A tryptophan, its broad indole ring carried on a loop, is the most distinctive residue at this site on a DUF2489 domain-containing protein from Hymenobacter. The binder is a 65-residue minibinder with two helices. Each effect is called from predicted structures of the complex, and nothing is measured in a lab.

Target sequence: MAKNPPKAVGLLQQFLSIARSILTNQVDLPSGILRLDATLYWLAQHDIKPLTDDEWELVEAYHAQIINFPLGEERLAWEPSALQKVSEELEQLNNLYRPQLLTLLNRVVNEQVL

Starting binder: SEKERLMILEALRKEAGKLYLEIKKVFKKIEEVEEGSEEDKKLKKEVFALKVEAMFTEDEYNMLS

Structure prediction before any mutation:
Amino acid sequence: MAKNPPKAVGLLQQFLSIARSILTNQVDLPSGILRLDATLYWLAQHDIKPLTDDEWELVEAYHAQIINFPLGEERLAWEPSALQKVSEELEQLNNLYRPQLLTLLNRVVNEQVL
Amino acid sequence: SEKERLMILEALRKEAGKLYLEIKKVFKKIEEVEEGSEEDKKLKKEVFALKVEAMFTEDEYNMLS
């Protein structure tokens, strides 16, 4: 008996919900983008690409830059002085990527058809 | 029950904590290997998989809390 794959519509709704959470500051940018990227990974298995190739490349470039930083609740496991140093580095990365990432998130939220 | 809910929430917090410590260990290993090497790529995939697992654990916590 074949198992049903995750519903593509539900994944798109999740993707948009995450995008809105980032835009409304309900989740920090790095944590939100990693959640978004995991959802994009699942959507790609359904041959669904809600981002343009350039937008996808931007998300992947940011992912590669931040993957080794402690994010969200992960930060609670880090010693405070080490956390402060890496947080300064992450802030610099966020300043570099934030305008372009917010632009793509706004496009997705305003233009996606479910 | 409320007691059962609080016990489950505590278990989810402990599981998330273990995942975060494991991520930190893998991160330290990544610092020791050459960027772009086979081991570097393997360890970064492990970090991503661990972070995804931690996200599912956080989602369970938030739904129950």
């Amino acid at each position: 008996m074949a198992k049903n794959p995750p519903k593509a519509v539900g994944l798109l709704q999740q993707f948009l919900s995450i995008a809105r959470s980032i835009l409304t500051n309900q989740v920090d940018l790095p944590s939100g983008i990693l959640r978004l990227d995991a959802t994009l990974y699942w959507l790609a298995q359904h041959d669904i690409k809600p981002l343009t190739d350039d937008e996808w490349e931007l998300v992947e470039a940011y992912h590669a830059q931040i993957i080794n930083f402690p994010l969200g609740e992960e930060r609670l496991a880090w010693e405070p002085s080490a956390l402060q140093k890496v947080s300064e580095e992450l802030e610099q990365l966020n300043n570099l990527y934030r305008p372009q990432l917010l632009t793509l998130l706004n496009r997705v939220v305003n233009e996606q058809v479910l | 029950s409320e007691k059962e809910r609080l016990m489950i929430l505590e278990a989810l917090r402990k599981e998330a904590g273990k995942l975060y410590l494991e991520i930190k260990k893998v991160f330290k290993k990544i610092e020791e290997v050459e960027e772009g090497s086979e081991e570097d790529k393997k360890l970064k995939k492990e970090v991503f998989a661990l972070k995804v697992e931690a996200m599912f654990t956080e989602d369970e916590y938030n739904m129950l809390s």

Each round mutates the parent, the best design so far. The starting design has no reliable predicted position on the target.

Problem: What does K44R+F48Y, in the binder's second helix, do in round 1?

Solution: The pair is predicted to impair binding, so the starting design stays the parent. Neither version docks convincingly, leaving no contacts to explain the difference.

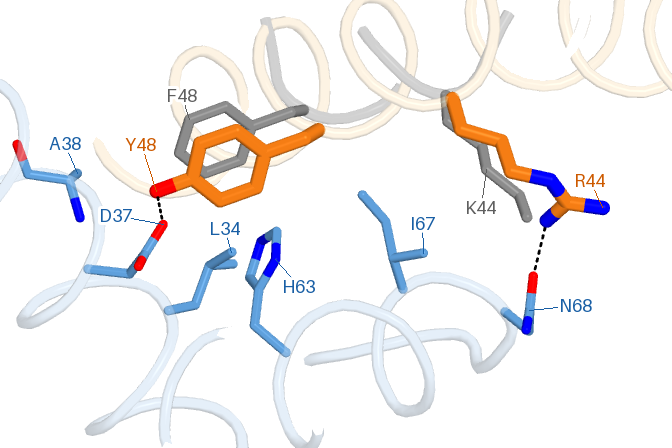
K44R+F48Y near target Leu34, His63 and Ile67, with old side chains gray, new ones orange and target residues blue. The close-ups each come from a single predicted structure, whose polar contacts are dashed; some don't hold up in repeat predictions, and the text doesn't count them.

Problem: How does K24Y, in the first helix, fare in round 2?

Solution: It is predicted to improve binding greatly and is carried forward. With Lys24 the binder has no settled pose, whereas Tyr24 rests against the target's Trp78. A flat aromatic ring probably covers the indole better than a flexible, charged lysine can, giving the helix an anchor.

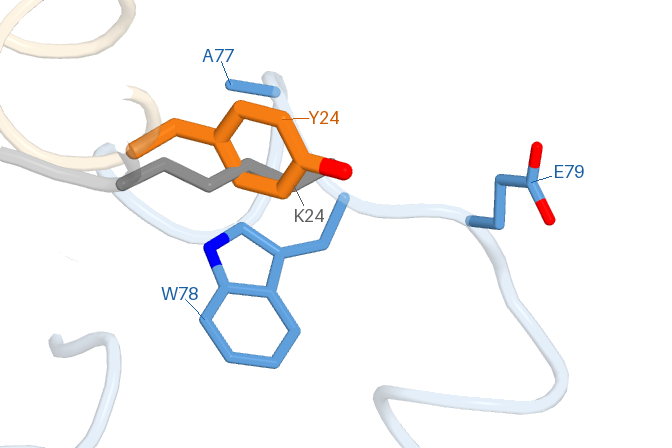
K24Y beside target Ala77, Trp78 and Glu79.

Problem: Round 3 makes Y24N+F27N in the first helix. What follows?

Solution: Binding is predicted to be severely impaired, and the parent stays. In the parent, Tyr24 touches target Trp78, and Phe27 lies against target Asn68, Phe69, Pro70 and Trp78. With two small, polar asparagines, no dependable pose remains. Lost nonpolar surface is the likely cause, though the two mutations cannot be judged separately.

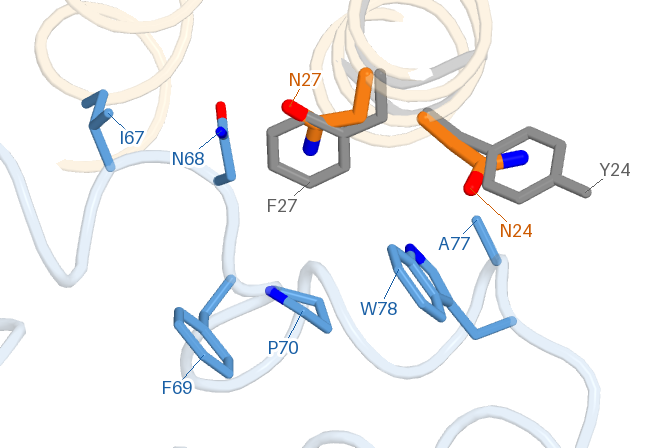
Y24N+F27N laid onto the parent's pose, near target Asn68, Phe69, Pro70 and Trp78.

Problem: What is the effect of F48L, in the second helix, in round 4?

Solution: This mutation is predicted to impair binding sharply and is dropped. The binder's Phe48 sits among the target's helical residues Leu34, Ala38, His63 and Ile67, but with Leu48 the docking becomes uncertain. Leucine is also hydrophobic, so this patch seems to need the reach and flat shape of the ring.

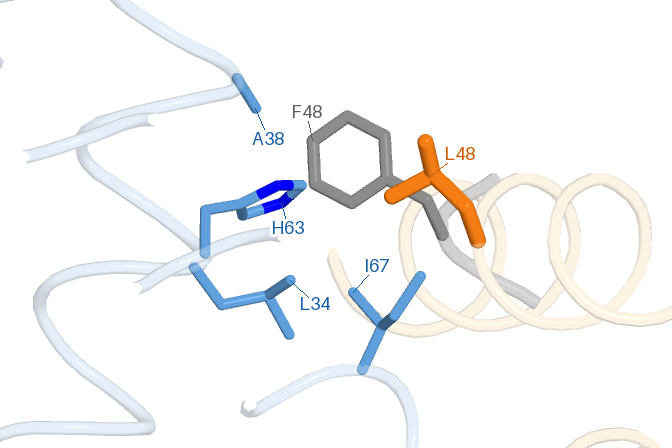
F48L among target Leu34, Ala38, His63 and Ile67.

Problem: Where does Y24I take the design in round 5?

Solution: Isoleucine is predicted to impair binding, so tyrosine stays. Ile24 meets target Ala77 in place of Trp78, and the binder's Phe27 loses target Phe69. Elsewhere, binder Lys51 gains a hydrogen bond to the backbone of target Ile67, and binder Val52 and Phe56 reach target Trp42. These gains apparently do not make up for the lost aromatic contacts.

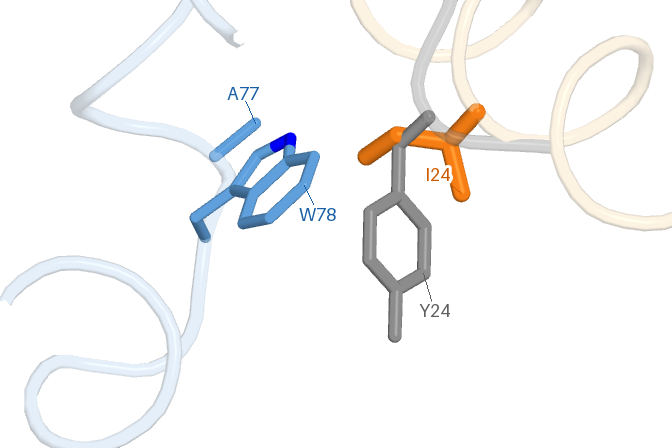
Y24I beside target Ala77 and Trp78.

Problem: What about Y24H, at the same position, in round 6?

Solution: Histidine is also predicted to impair binding and is set aside. His24 keeps the contact with target Trp78, hydrogen bonds to it and touches Ala77 too, so the contacts alone do not explain the loss. Tyrosine's larger, less polar ring may simply be a better partner for the indole.

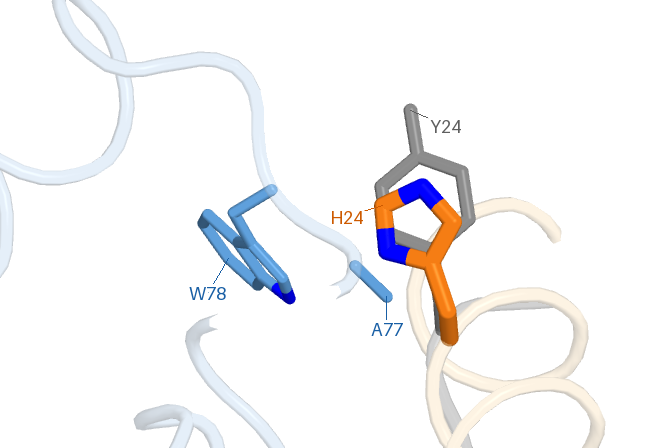
Y24H next to target Ala77 and Trp78.

Problem: Round 7 brings Y20R to the first helix. How does it compare?

Solution: Binding is predicted to be impaired, and Tyr20 is retained. Both side chains lie against target Glu73 and Glu74, but only tyrosine hydrogen bonds to Glu73. Arginine forms no salt bridge here, and the binder's Arg13 loses its own with Glu73, although Lys51 again bonds to the backbone of target Ile67. A positive charge near acidic residues seems to need the right geometry to pay off.

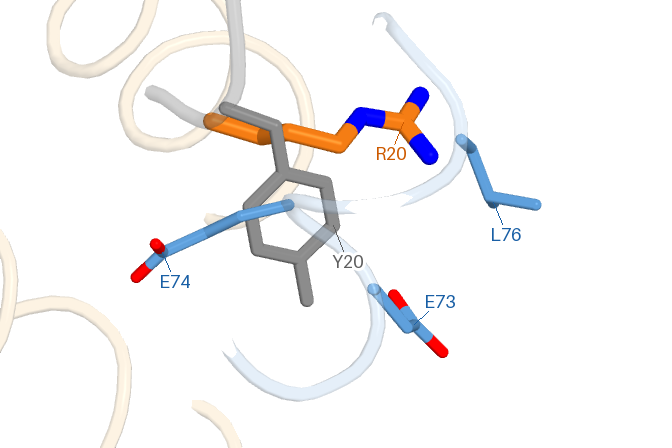
Y20R near target Glu73, Glu74 and Leu76.

Problem: What happens with K51M, in the second helix, in round 8?

Solution: The mutation is predicted to impair binding heavily, leaving the parent in place. The parent's Lys51 runs along target Ile67 and Glu74, forms a salt bridge with Glu74 and hydrogen bonds to the backbone of Phe69. Met51 yields no trustworthy pose. Methionine has a similar shape but no charged tip, which suggests the polar bonds are crucial.

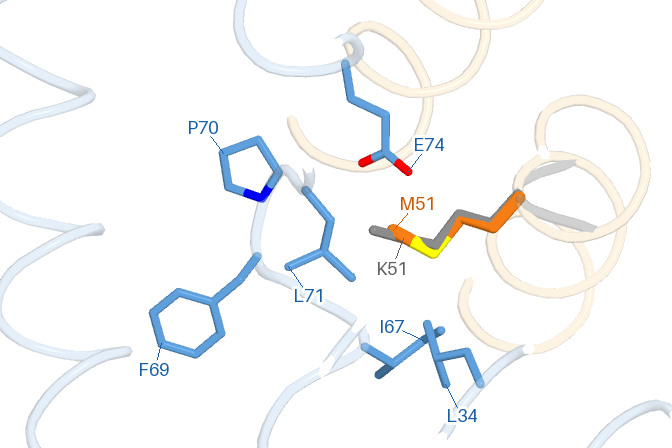
K51M laid onto the parent's pose, near target Ile67, Phe69 and Glu74.

Problem: And K51Y, in round 9?

Solution: Tyrosine is predicted to impair binding drastically too, so Lys51 remains. The binder again has no settled placement. A hydroxyl can donate a hydrogen bond, but it cannot replace the salt bridge to target Glu74, and the rigid ring may fit poorly where lysine reaches the Phe69 backbone.

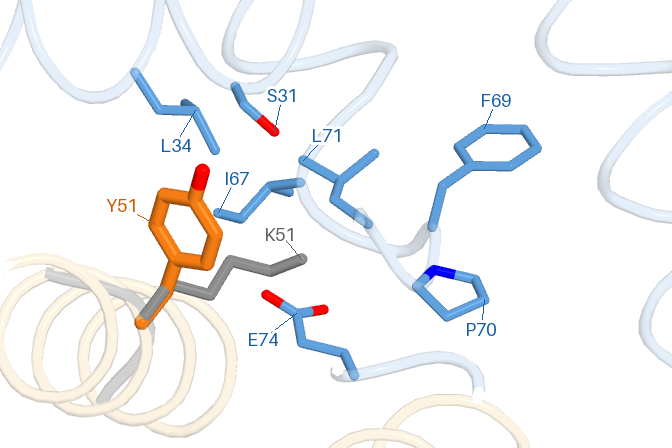
K51Y laid onto the parent's pose, near target Leu34, Ile67, Phe69 and Glu74.

Problem: How does M55I, further along the second helix, perform in round 10?

Solution: It is predicted to impair binding greatly and is discarded. The binder's Met55 lies across target Ser31, Leu34 and Arg35, while the Ile55 variant cannot be placed with confidence. Methionine's long, flexible chain can probably follow this helical surface in a way that shorter, branched isoleucine cannot.

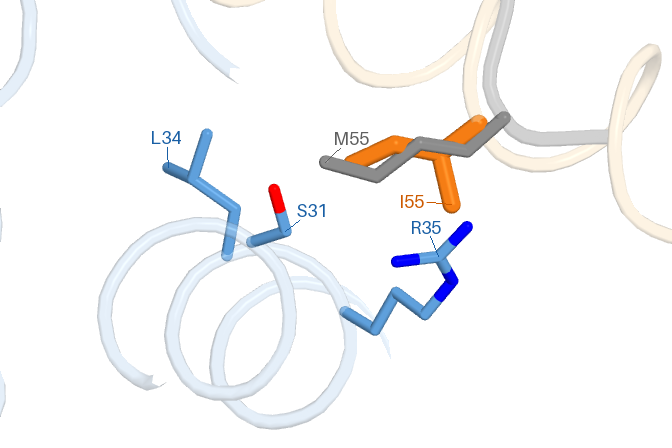
M55I beside target Ser31, Leu34 and Arg35.

Problem: Round 11 changes both helices with I23M+K44Y. What results?

Solution: Together they are predicted to impair binding severely, and neither is kept. In the parent, Ile23 touches target Glu74 and Lys44 touches target Ile67; the variant has no reliable pose. Either change could upset the fit, and this round cannot tell which does.

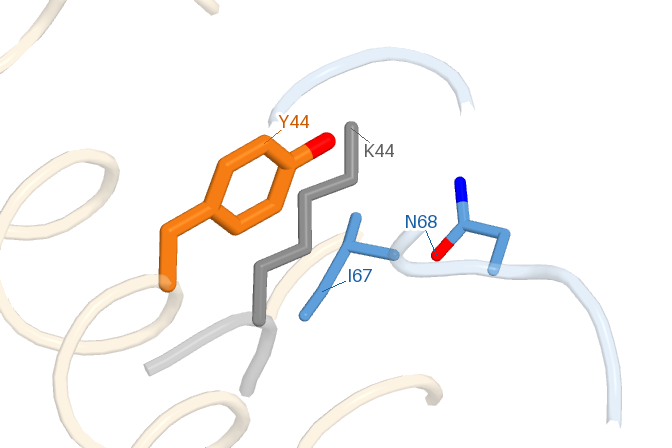
K44Y, one of the two mutations, near target Ile67 and Asn68.

Problem: What does G17L+M63E, with one mutation in each helix, do in round 12?

Solution: The pair is predicted to improve binding and joins the parent. Gly17 has no lasting target contact, and Leu17 only grazes target Leu76. Binder position 63 makes no steady contact as either methionine or glutamate. The contacts explain little. Replacing glycine may steady the helix, but neither mutation can be credited alone.

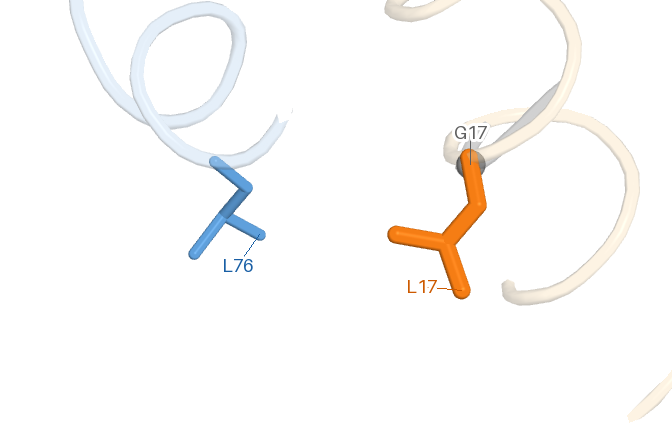
G17L, one of the two mutations, near target Leu76.

Problem: How does F27I, in the first helix, turn out in round 13?

Solution: Binding is predicted to improve, making this the new parent. Ile27 touches target Asn68 and Trp78, just as Phe27 does in the preceding design. Meanwhile, binder Lys51 gains the hydrogen bond to the backbone of target Ile67, and binder Glu58 no longer sits near the like charge of target Glu73. The compact side chain may let the binder settle more comfortably.

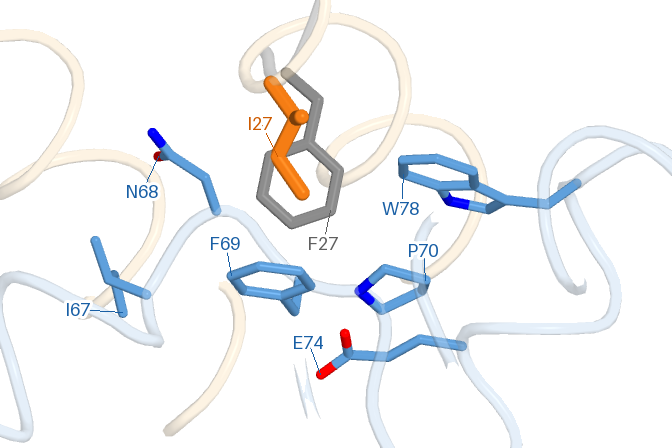
F27I near target Asn68, Phe69 and Trp78.

Problem: Round 14 tries F48Y on its own. What is the verdict?

Solution: The mutation is predicted to impair binding, so Phe48 stays. Both rings contact target Leu34, His63 and Ile67. Tyr48 hydrogen bonds to target Asp37 but gives up phenylalanine's packing against Asp37 and Ala38, while binder Lys51 picks up target Leu34. The hydroxyl plausibly displaces the ring, costing more than the new bond returns.

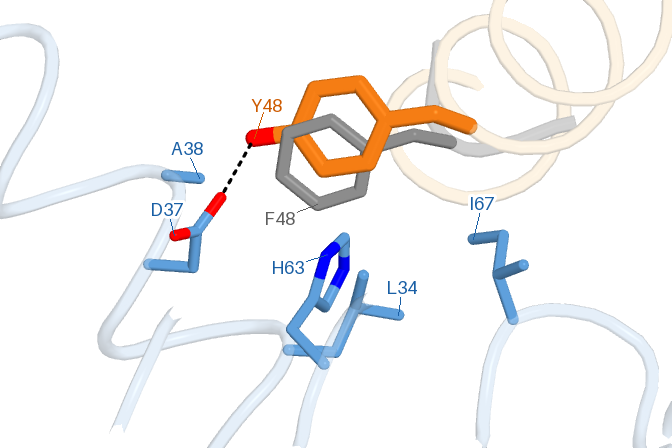
F48Y among target Leu34, Asp37, Ala38, His63 and Ile67.

Problem: What comes of I27Y in round 15?

Solution: Binding is predicted to be greatly impaired, and Ile27 is retained. Tyr27 still touches target Asn68 and Trp78 and adds hydrogen bonds to Glu74 and the Phe69 backbone. However, binder Lys51 loses its packing against Glu74 and its bond to the Ile67 backbone, and binder Ile30 leaves Asn68. Binder Val52 reaches target Ala38, but Glu58 again nears target Glu73. The tyrosine appears to compete with Lys51 for the same partners.

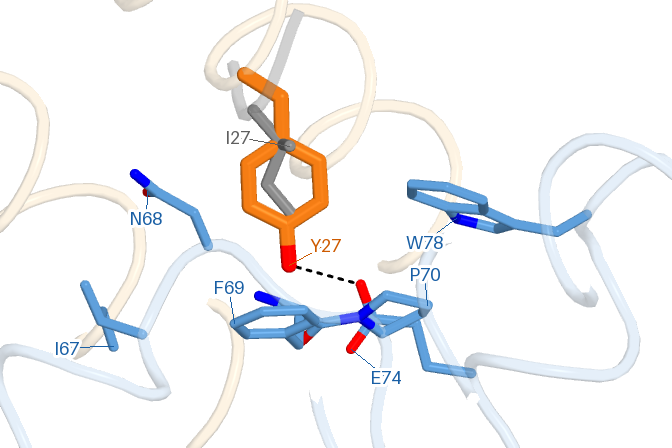
I27Y near target Asn68, Phe69, Glu74 and Trp78.

Problem: Round 16 places an alanine in each helix with M7A+V47A. What is the effect?

Solution: Predicted binding is essentially unchanged, and the parent stays. Binder position 7 has no steady target contact before or after. Val47 rests on target Ile67, which Ala47 only brushes, so that contact seems to contribute little.

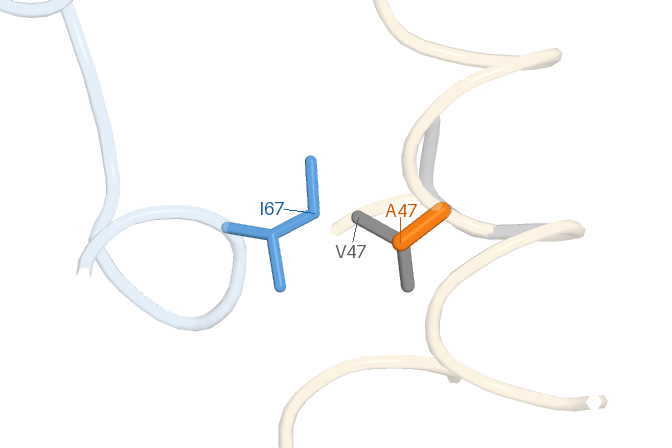
V47A, one of the two mutations, beside target Ile67.

Problem: What does V47A do alone in round 17?

Solution: It leaves predicted binding about the same and is not adopted. Here Ala47, like Val47, packs against target Ile67. Valine's two extra methyl groups appear dispensable, perhaps because binder Lys44, Phe48 and Lys51 also cover that residue in the parent.

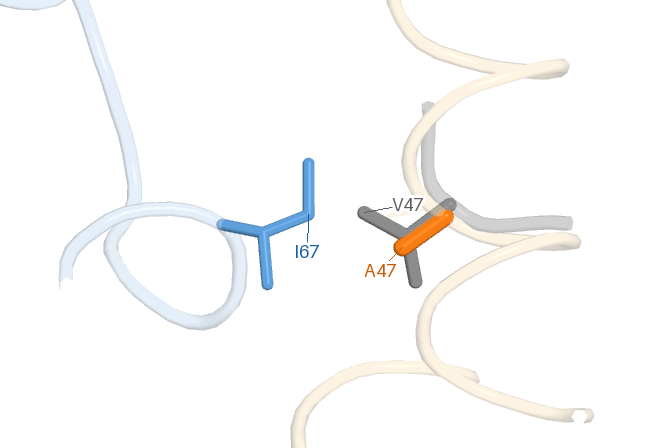
V47A on its own beside target Ile67.

The best design is the one from round 13. It carries G17L+K24Y+F27I+M63E, has a confidently modelled interface and is predicted to bind far better than the start.

Final binder: SEKERLMILEALRKEALKLYLEIYKVIKKIEEVEEGSEEDKKLKKEVFALKVEAMFTEDEYNELS

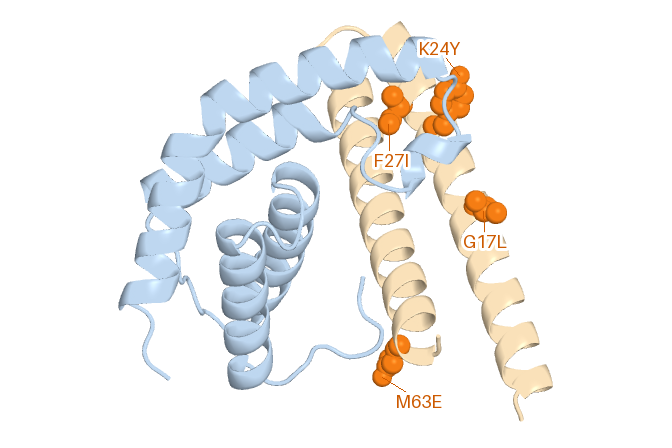
The final complex, with the target pale blue, the binder pale orange and side chains that differ from the start as orange spheres.

Against this target, the predictions favor tyrosine at binder position 24 and compact, hydrophobic isoleucine at 27, both against target Trp78. They favor phenylalanine at 48 for the patch around target Leu34, Ala38, His63 and Ile67, and flexible methionine at 55 along target Leu34 and Arg35. Position 51 needs lysine's reach and charge to engage target Glu74 and the backbone of Ile67 and Phe69. Tyrosine is preferred at 20, beside target Glu73 and Glu74, while binder Arg13 and Asp59 form modelled salt bridges with target Glu73 and Arg35. Leu17 and Glu63 are favored as a pair, and position 47 accepts valine or alanine.

The predictions argue against smaller side chains at 24 or 48, branched isoleucine at 55, arginine at 20 and removal of the charge at 51. They also discourage tyrosine at 27 or 48, where new hydrogen bonds come at the expense of existing contacts.